Residue replacements in an antibody Fv modelled against a limonene-1,2-epoxide hydrolase domain-containing protein

The target was a bacterial limonene-1,2-epoxide hydrolase domain-containing protein.

Target sequence: MVKPVEIVESFLHALSEREMGVIMSFFNEESSWQNVPHPPPNGVQEIELMFSPIIRKSSKVQWDILSAAYVGNRAWLERIDRFWIDGAEYSVQCNGVFEFDLSKGKIMTVRDYVDLGEWRERLTLARLNE

Starting Fv (heavy chain H: and light chain L:, each numbered sequentially): VH: EVQLVESGGGLVQPGGSLRLSCAASGFTFSDYWMNWVRQAPGKGLEWVGQIRSKESGYTTHYAESVKGRFTISRDDSKNSLYLQMNSLKTEDTAVYYCARLNLDNGPSFDYWGQGTTVTVSS VL: DIVMTQTPLSLSVTPGQPASISCKSSQSLVAMGEIYLLNWVLQKPGQSPQRLIYEATNRASGVPDRFSGSGSGTDFTLKISRVEAEDVGVYYCMQLWLKPTFGQGTKLEIK

All complexes were modelled, and the binding outcomes drawn from them were predictions rather than measurements.

(1) Phenylalanine in place of L:Gln27, in CDR-L1, was predicted to bind far worse than the starting design, which remained the incumbent. The glutamine had only grazed target Pro39. The mutant could not be placed on the target with confidence, so its contacts were unknown. A large hydrophobic ring may have been ill suited to this peripheral position, but the slight original contact did not explain so large a loss.

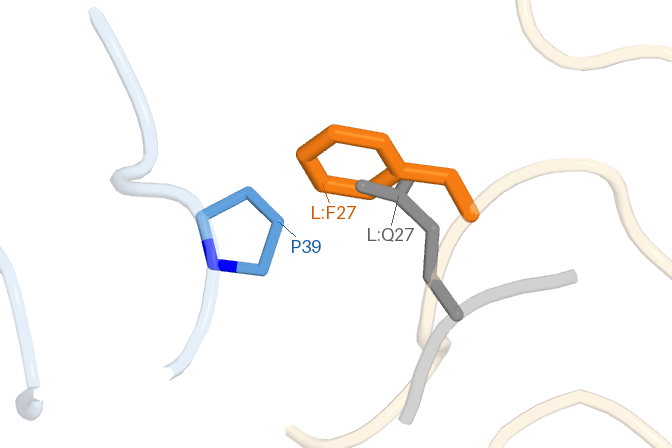
Phenylalanine (orange, the new side chain) in place of L:Gln27 (gray, the old one), with target Pro39 in blue. Here and below, any dashes link polar atoms that lie close in one sampled model; the discussion ignores those that don't recur across predictions.

(2) Leucine in place of H:Trp33, in CDR-H1, was strongly disfavored by the calculation and was not kept. The tryptophan had rested against Glu48 and Leu49 on a target helix, whereas the mutant gave no reliable binding geometry. An indole offers a broad, flat face that can cover both a leucine and the aliphatic stem of a glutamate, and the smaller, branched side chain probably could not do the same.

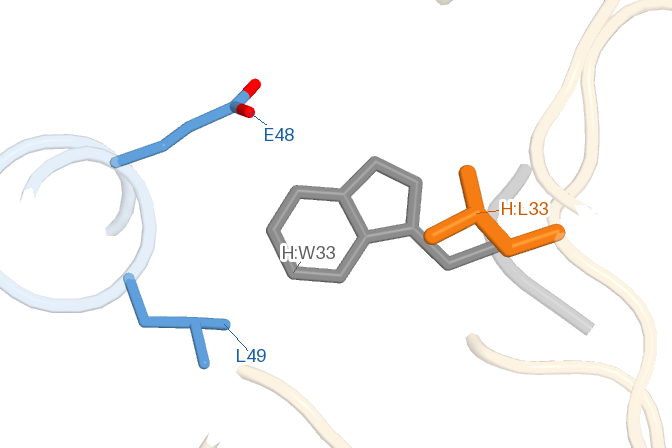
Leucine in place of H:Trp33, with target Glu48 and Leu49.

(3) Valine in place of H:Pro107, in CDR-H3, gave a better predicted binder, which became the incumbent. Both the proline and the valine lay against target Pro53, so the gain involved no new partner. Valine keeps the contact nonpolar while freeing the backbone from the proline ring, which may have let the loop settle more comfortably, although the contacts alone did not establish a cause.

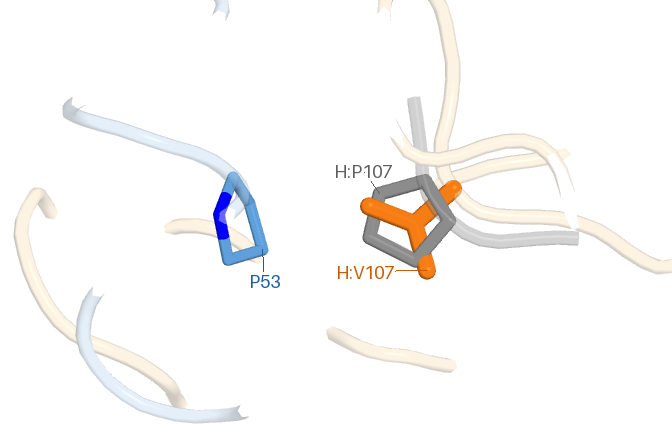
Valine in place of H:Pro107, with target Pro53.

(4) With serine in place of L:Gly33, in CDR-L1, the mutant scored below the incumbent and was set aside. The glycine had made marginal contact with target Ile54 and Trp119. Serine brushed the same residues, along with target Arg120 and Leu123, without engaging any firmly. Meanwhile L:Met32 lost its packing against target Trp33 and Ile54, and L:Ile35 lost its own against target Ile54. The small polar side chain appeared to unsettle its neighbors while offering little to largely hydrophobic surroundings.

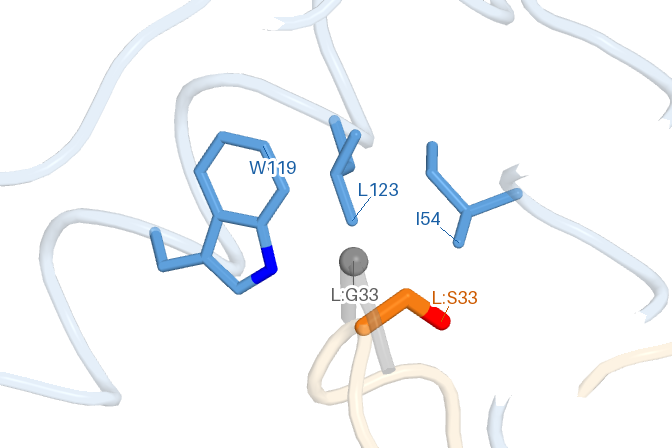
Serine in place of L:Gly33, with target Ile54, Trp119 and Leu123.

(5) Phenylalanine in place of L:Trp97, in CDR-L3, was predicted to be deleterious, and tryptophan was retained. The indole had spanned target Pro41, Leu49 and Met50, of which the phenyl ring kept only Pro41. The packing of L:Leu37 against target Leu49 also disappeared. Aromatic character alone thus seemed insufficient, presumably because a single ring could not bridge from the target's loop to its adjacent helix.

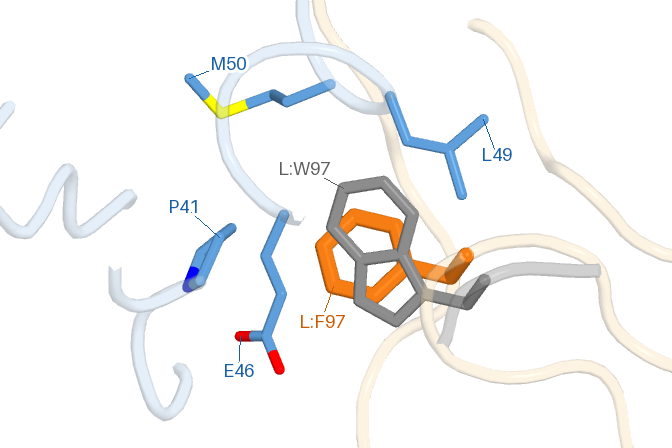
Phenylalanine in place of L:Trp97, with target Pro41, Glu46, Leu49 and Met50.

(6) With phenylalanine in place of L:Gly33, in CDR-L1, the mutant scored above the incumbent, and the replacement was carried forward alongside H:Val107. Where glycine had merely skimmed target Ile54 and Trp119, the ring reached Phe83 and Val92 on the target's strands. Some packing was given up elsewhere: L:Met32 with target Trp33, L:Ile35 with target Pro53, and L:Trp97 with target Met50. Covering the hydrophobic strand residues probably outweighed these losses, a compensation that serine had been too short and polar to provide.

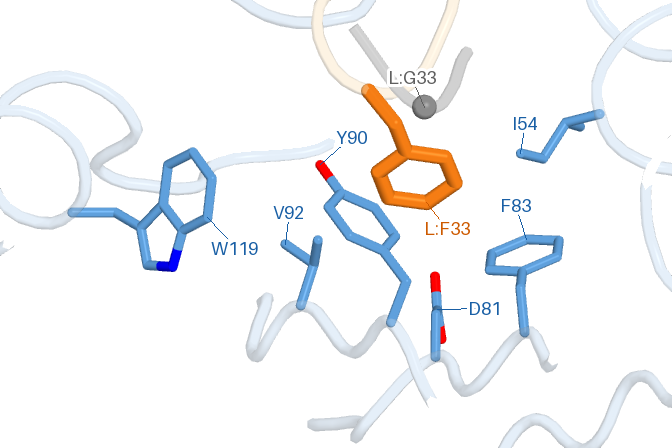
Phenylalanine in place of L:Gly33, with target Ile54, Asp81, Phe83, Tyr90, Val92 and Trp119.

(7) Tyrosine in place of H:Asp104, in CDR-H3, made a poorer predicted binder and was not adopted. The aspartate had formed a salt bridge with target Arg56. Tyrosine hydrogen-bonded to that arginine and lay against it, but carried no charge. The comparison suggested that pairing the guanidinium group with a carboxylate was worth more here than a neutral hydrogen bond with added packing.

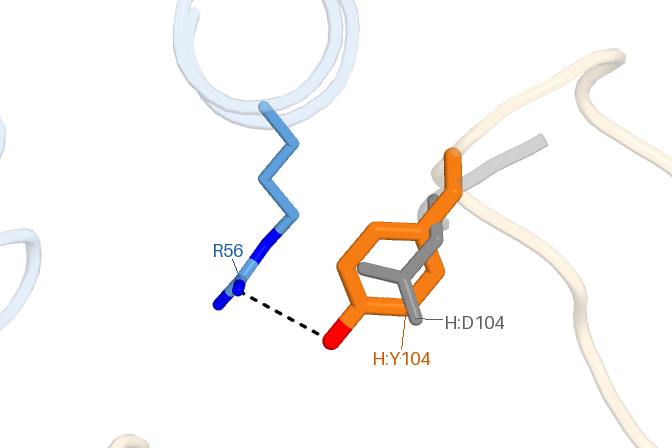
Tyrosine in place of H:Asp104, with target Arg56.

(8) Glutamate in place of L:Leu98, in CDR-L3, was predicted to bind worse, leaving the incumbent unchanged. Leucine had sat against target Glu46, and the replacement brought a second negative charge close to that residue. Repulsion between the carboxylates, together with the loss of nonpolar packing, was the likely cause.

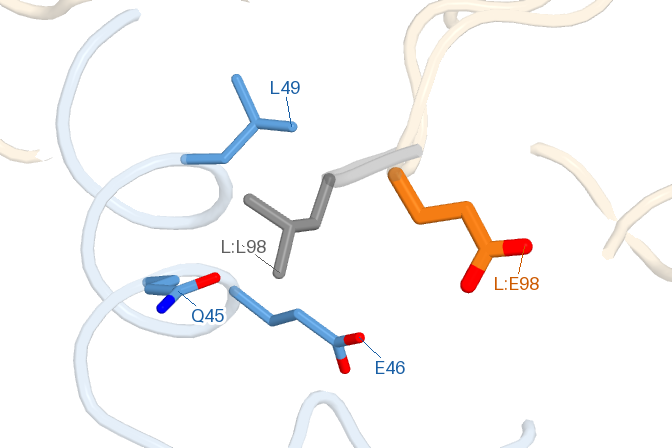
Glutamate in place of L:Leu98, with target Gln45, Glu46 and Leu49.

(9) The mutant with glutamine in place of H:Leu103, in CDR-H3, scored far below the incumbent and was discarded. Like leucine, glutamine packed against target Arg56, and it added a hydrogen bond to target Ser52. New packing also joined L:Ala31 to target Met50, L:Glu34 to target Trp119, and L:Ile35 to target Pro53, while L:Leu37 lost its contact with target Leu49. These changes, mostly apparent gains, did not account for the large drop. One possibility was that stripping water from the amide cost more than its hydrogen bond returned.

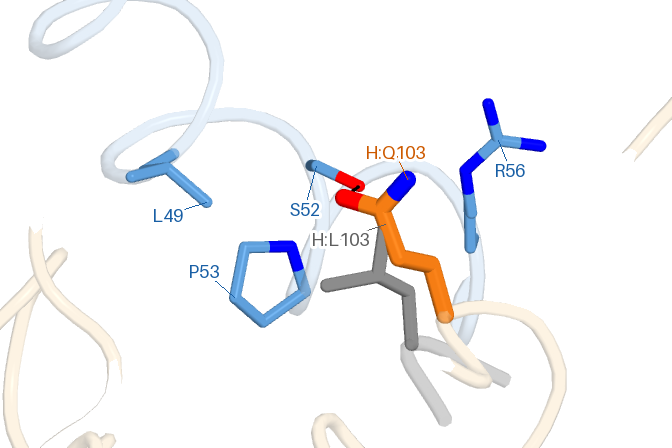
Glutamine in place of H:Leu103, with target Leu49, Ser52, Pro53 and Arg56.

(10) Proline in place of L:Lys99, in CDR-L3, was predicted to be beneficial and joined H:Val107 and L:Phe33 in the incumbent. Neither lysine nor proline touched the target consistently. However, the backbone of neighboring L:Leu98 gained a hydrogen bond to target Glu46, and H:Thr59 gained one to target Gln45. The effect was therefore probably indirect, with proline restricting the loop to a shape that suited this end of the target helix.

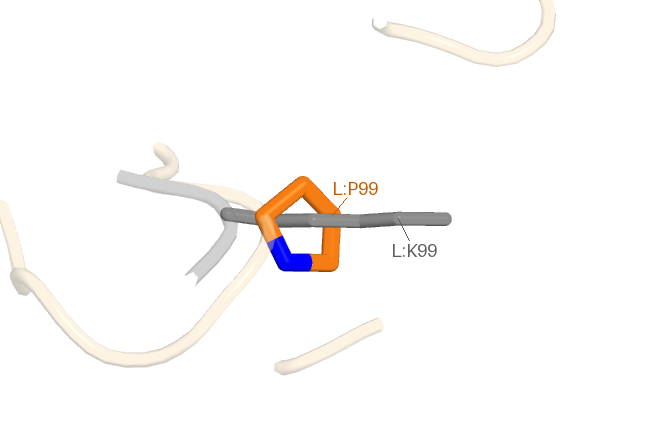
Proline in place of L:Lys99, with no target residue near enough to be drawn.

(11) Tyrosine in place of L:Phe33, in CDR-L1, was predicted to be neutral, so phenylalanine stayed. In the incumbent, the phenyl ring contacted target Phe83, Val92 and Trp119. Tyrosine kept the first two and hydrogen-bonded to target Asp81, but no longer packed against Trp119; elsewhere, L:Gln27 came to rest on target Pro39. The new bond may have been offset by the lost packing or the cost of burying a hydroxyl. Taken with the glycine and serine results, this pointed to the aromatic ring as the useful feature.

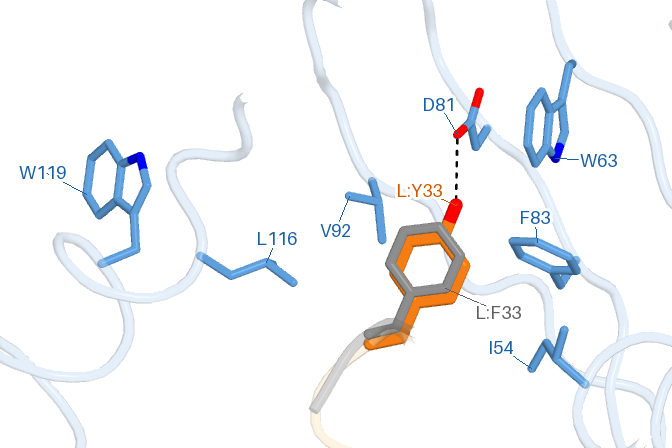
Tyrosine in place of L:Phe33, with target Ile54, Trp63, Asp81, Phe83, Val92, Leu116 and Trp119.

(12) Glycine in place of L:Ser28, in CDR-L1, scored about level with the incumbent and was not carried forward. Serine had hydrogen-bonded to target His38 and packed against both His38 and Pro39, whereas glycine kept only a faint contact with Pro39. These interactions with the target loop apparently contributed little, perhaps because water could satisfy the same polar groups equally well.

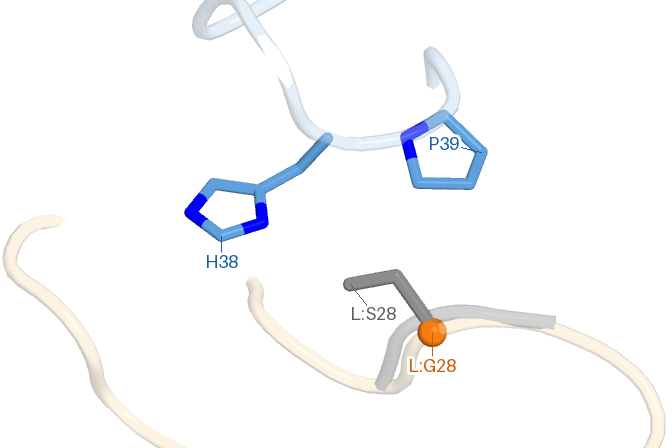
Glycine in place of L:Ser28, with target His38 and Pro39.

(13) Phenylalanine in place of L:Leu96, in CDR-L3, was neither favored nor disfavored by the calculation, and the incumbent stood. Both side chains made only glancing contact with target Leu49. Elsewhere, H:Leu103 gained packing against target Ser52, and L:Ser28 lost its packing against target Pro39. The position seemed to accommodate the larger ring without bringing it usefully closer to the target.

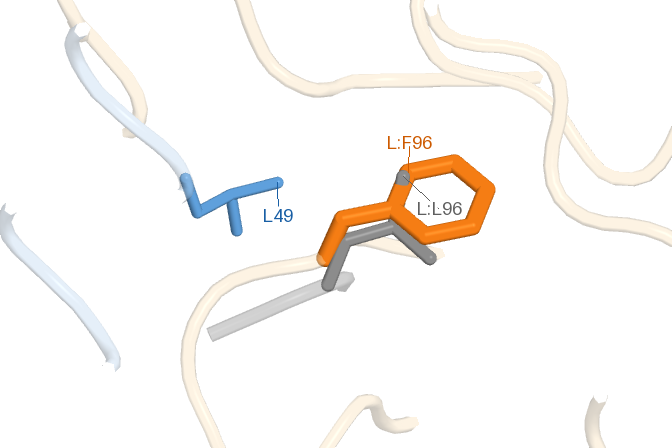
Phenylalanine in place of L:Leu96, with target Leu49.

(14) Leucine in place of L:Trp97, in CDR-L3, yielded a poorer predicted binder and was rejected. In the incumbent, tryptophan lay against target Pro41, Glu46 and Leu49. Leucine scarcely reached the latter two and lost Pro41, while L:Phe33 lost its packing against target Val92. As with phenylalanine at this position, a smaller hydrophobic side chain appeared unable to cover the surface spanned by the indole.

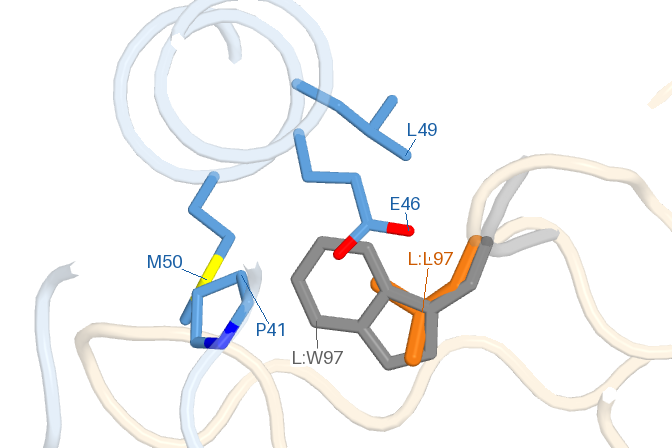
Leucine in place of L:Trp97, with target Pro41, Glu46, Leu49 and Met50.

The best design overall was mutant 10, which was predicted to bind far better than the starting Fv and had a confidently modelled interface. It carried valine in place of H:Pro107, phenylalanine in place of L:Gly33 and proline in place of L:Lys99.

Final sequence: VH: EVQLVESGGGLVQPGGSLRLSCAASGFTFSDYWMNWVRQAPGKGLEWVGQIRSKESGYTTHYAESVKGRFTISRDDSKNSLYLQMNSLKTEDTAVYYCARLNLDNGVSFDYWGQGTTVTVSS VL: DIVMTQTPLSLSVTPGQPASISCKSSQSLVAMFEIYLLNWVLQKPGQSPQRLIYEATNRASGVPDRFSGSGSGTDFTLKISRVEAEDVGVYYCMQLWLPPTFGQGTKLEIK

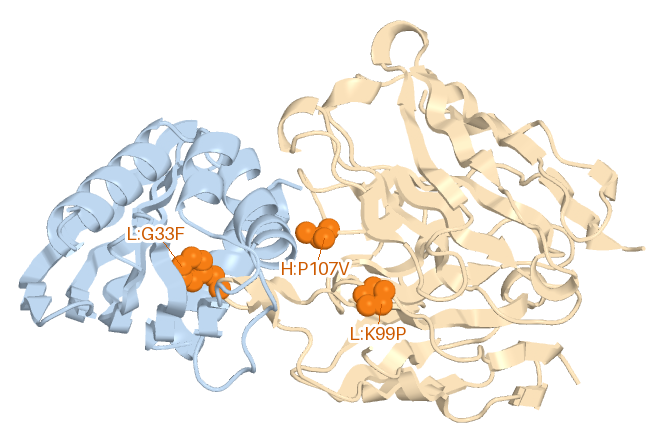
The whole final complex, with the target in pale blue, the binder in pale orange and the side chains that differ from the start as orange spheres.

Overall, the predictions favored a binder that covered the target's helical stretch from Gln45 to Arg56 with broad nonpolar side chains and complementary charges. Tryptophan was preferred at both H:Trp33, over target Glu48 and Leu49, and L:Trp97, over target Pro41, Glu46 and Leu49. Target Arg56 was best served by nonpolar H:Leu103 together with acidic H:Asp104, and target Pro53 by H:Val107. Beyond that helix, the calculation favored an aromatic ring at L:Phe33, with tyrosine about equivalent, to reach target Phe83 and Val92. It also favored L:Pro99, probably for its effect on loop shape. Salt bridges from H:Arg52 to target Glu48 and from L:Glu34 to target Arg120, and the packing of L:Met32 against target Met50 and Phe51, were present in the final model but were not tested.

The predictions disfavored shrinking either tryptophan, exchanging the charge of H:Asp104 for a neutral ring, placing an acid beside target Glu46, and putting phenylalanine in place of L:Gln27. They likewise went against polar glutamine in place of H:Leu103 and serine in place of L:Gly33. L:Ser28 and L:Leu96 each tolerated the one replacement tried, and a new side-chain hydrogen bond was not in itself a sign of better predicted binding.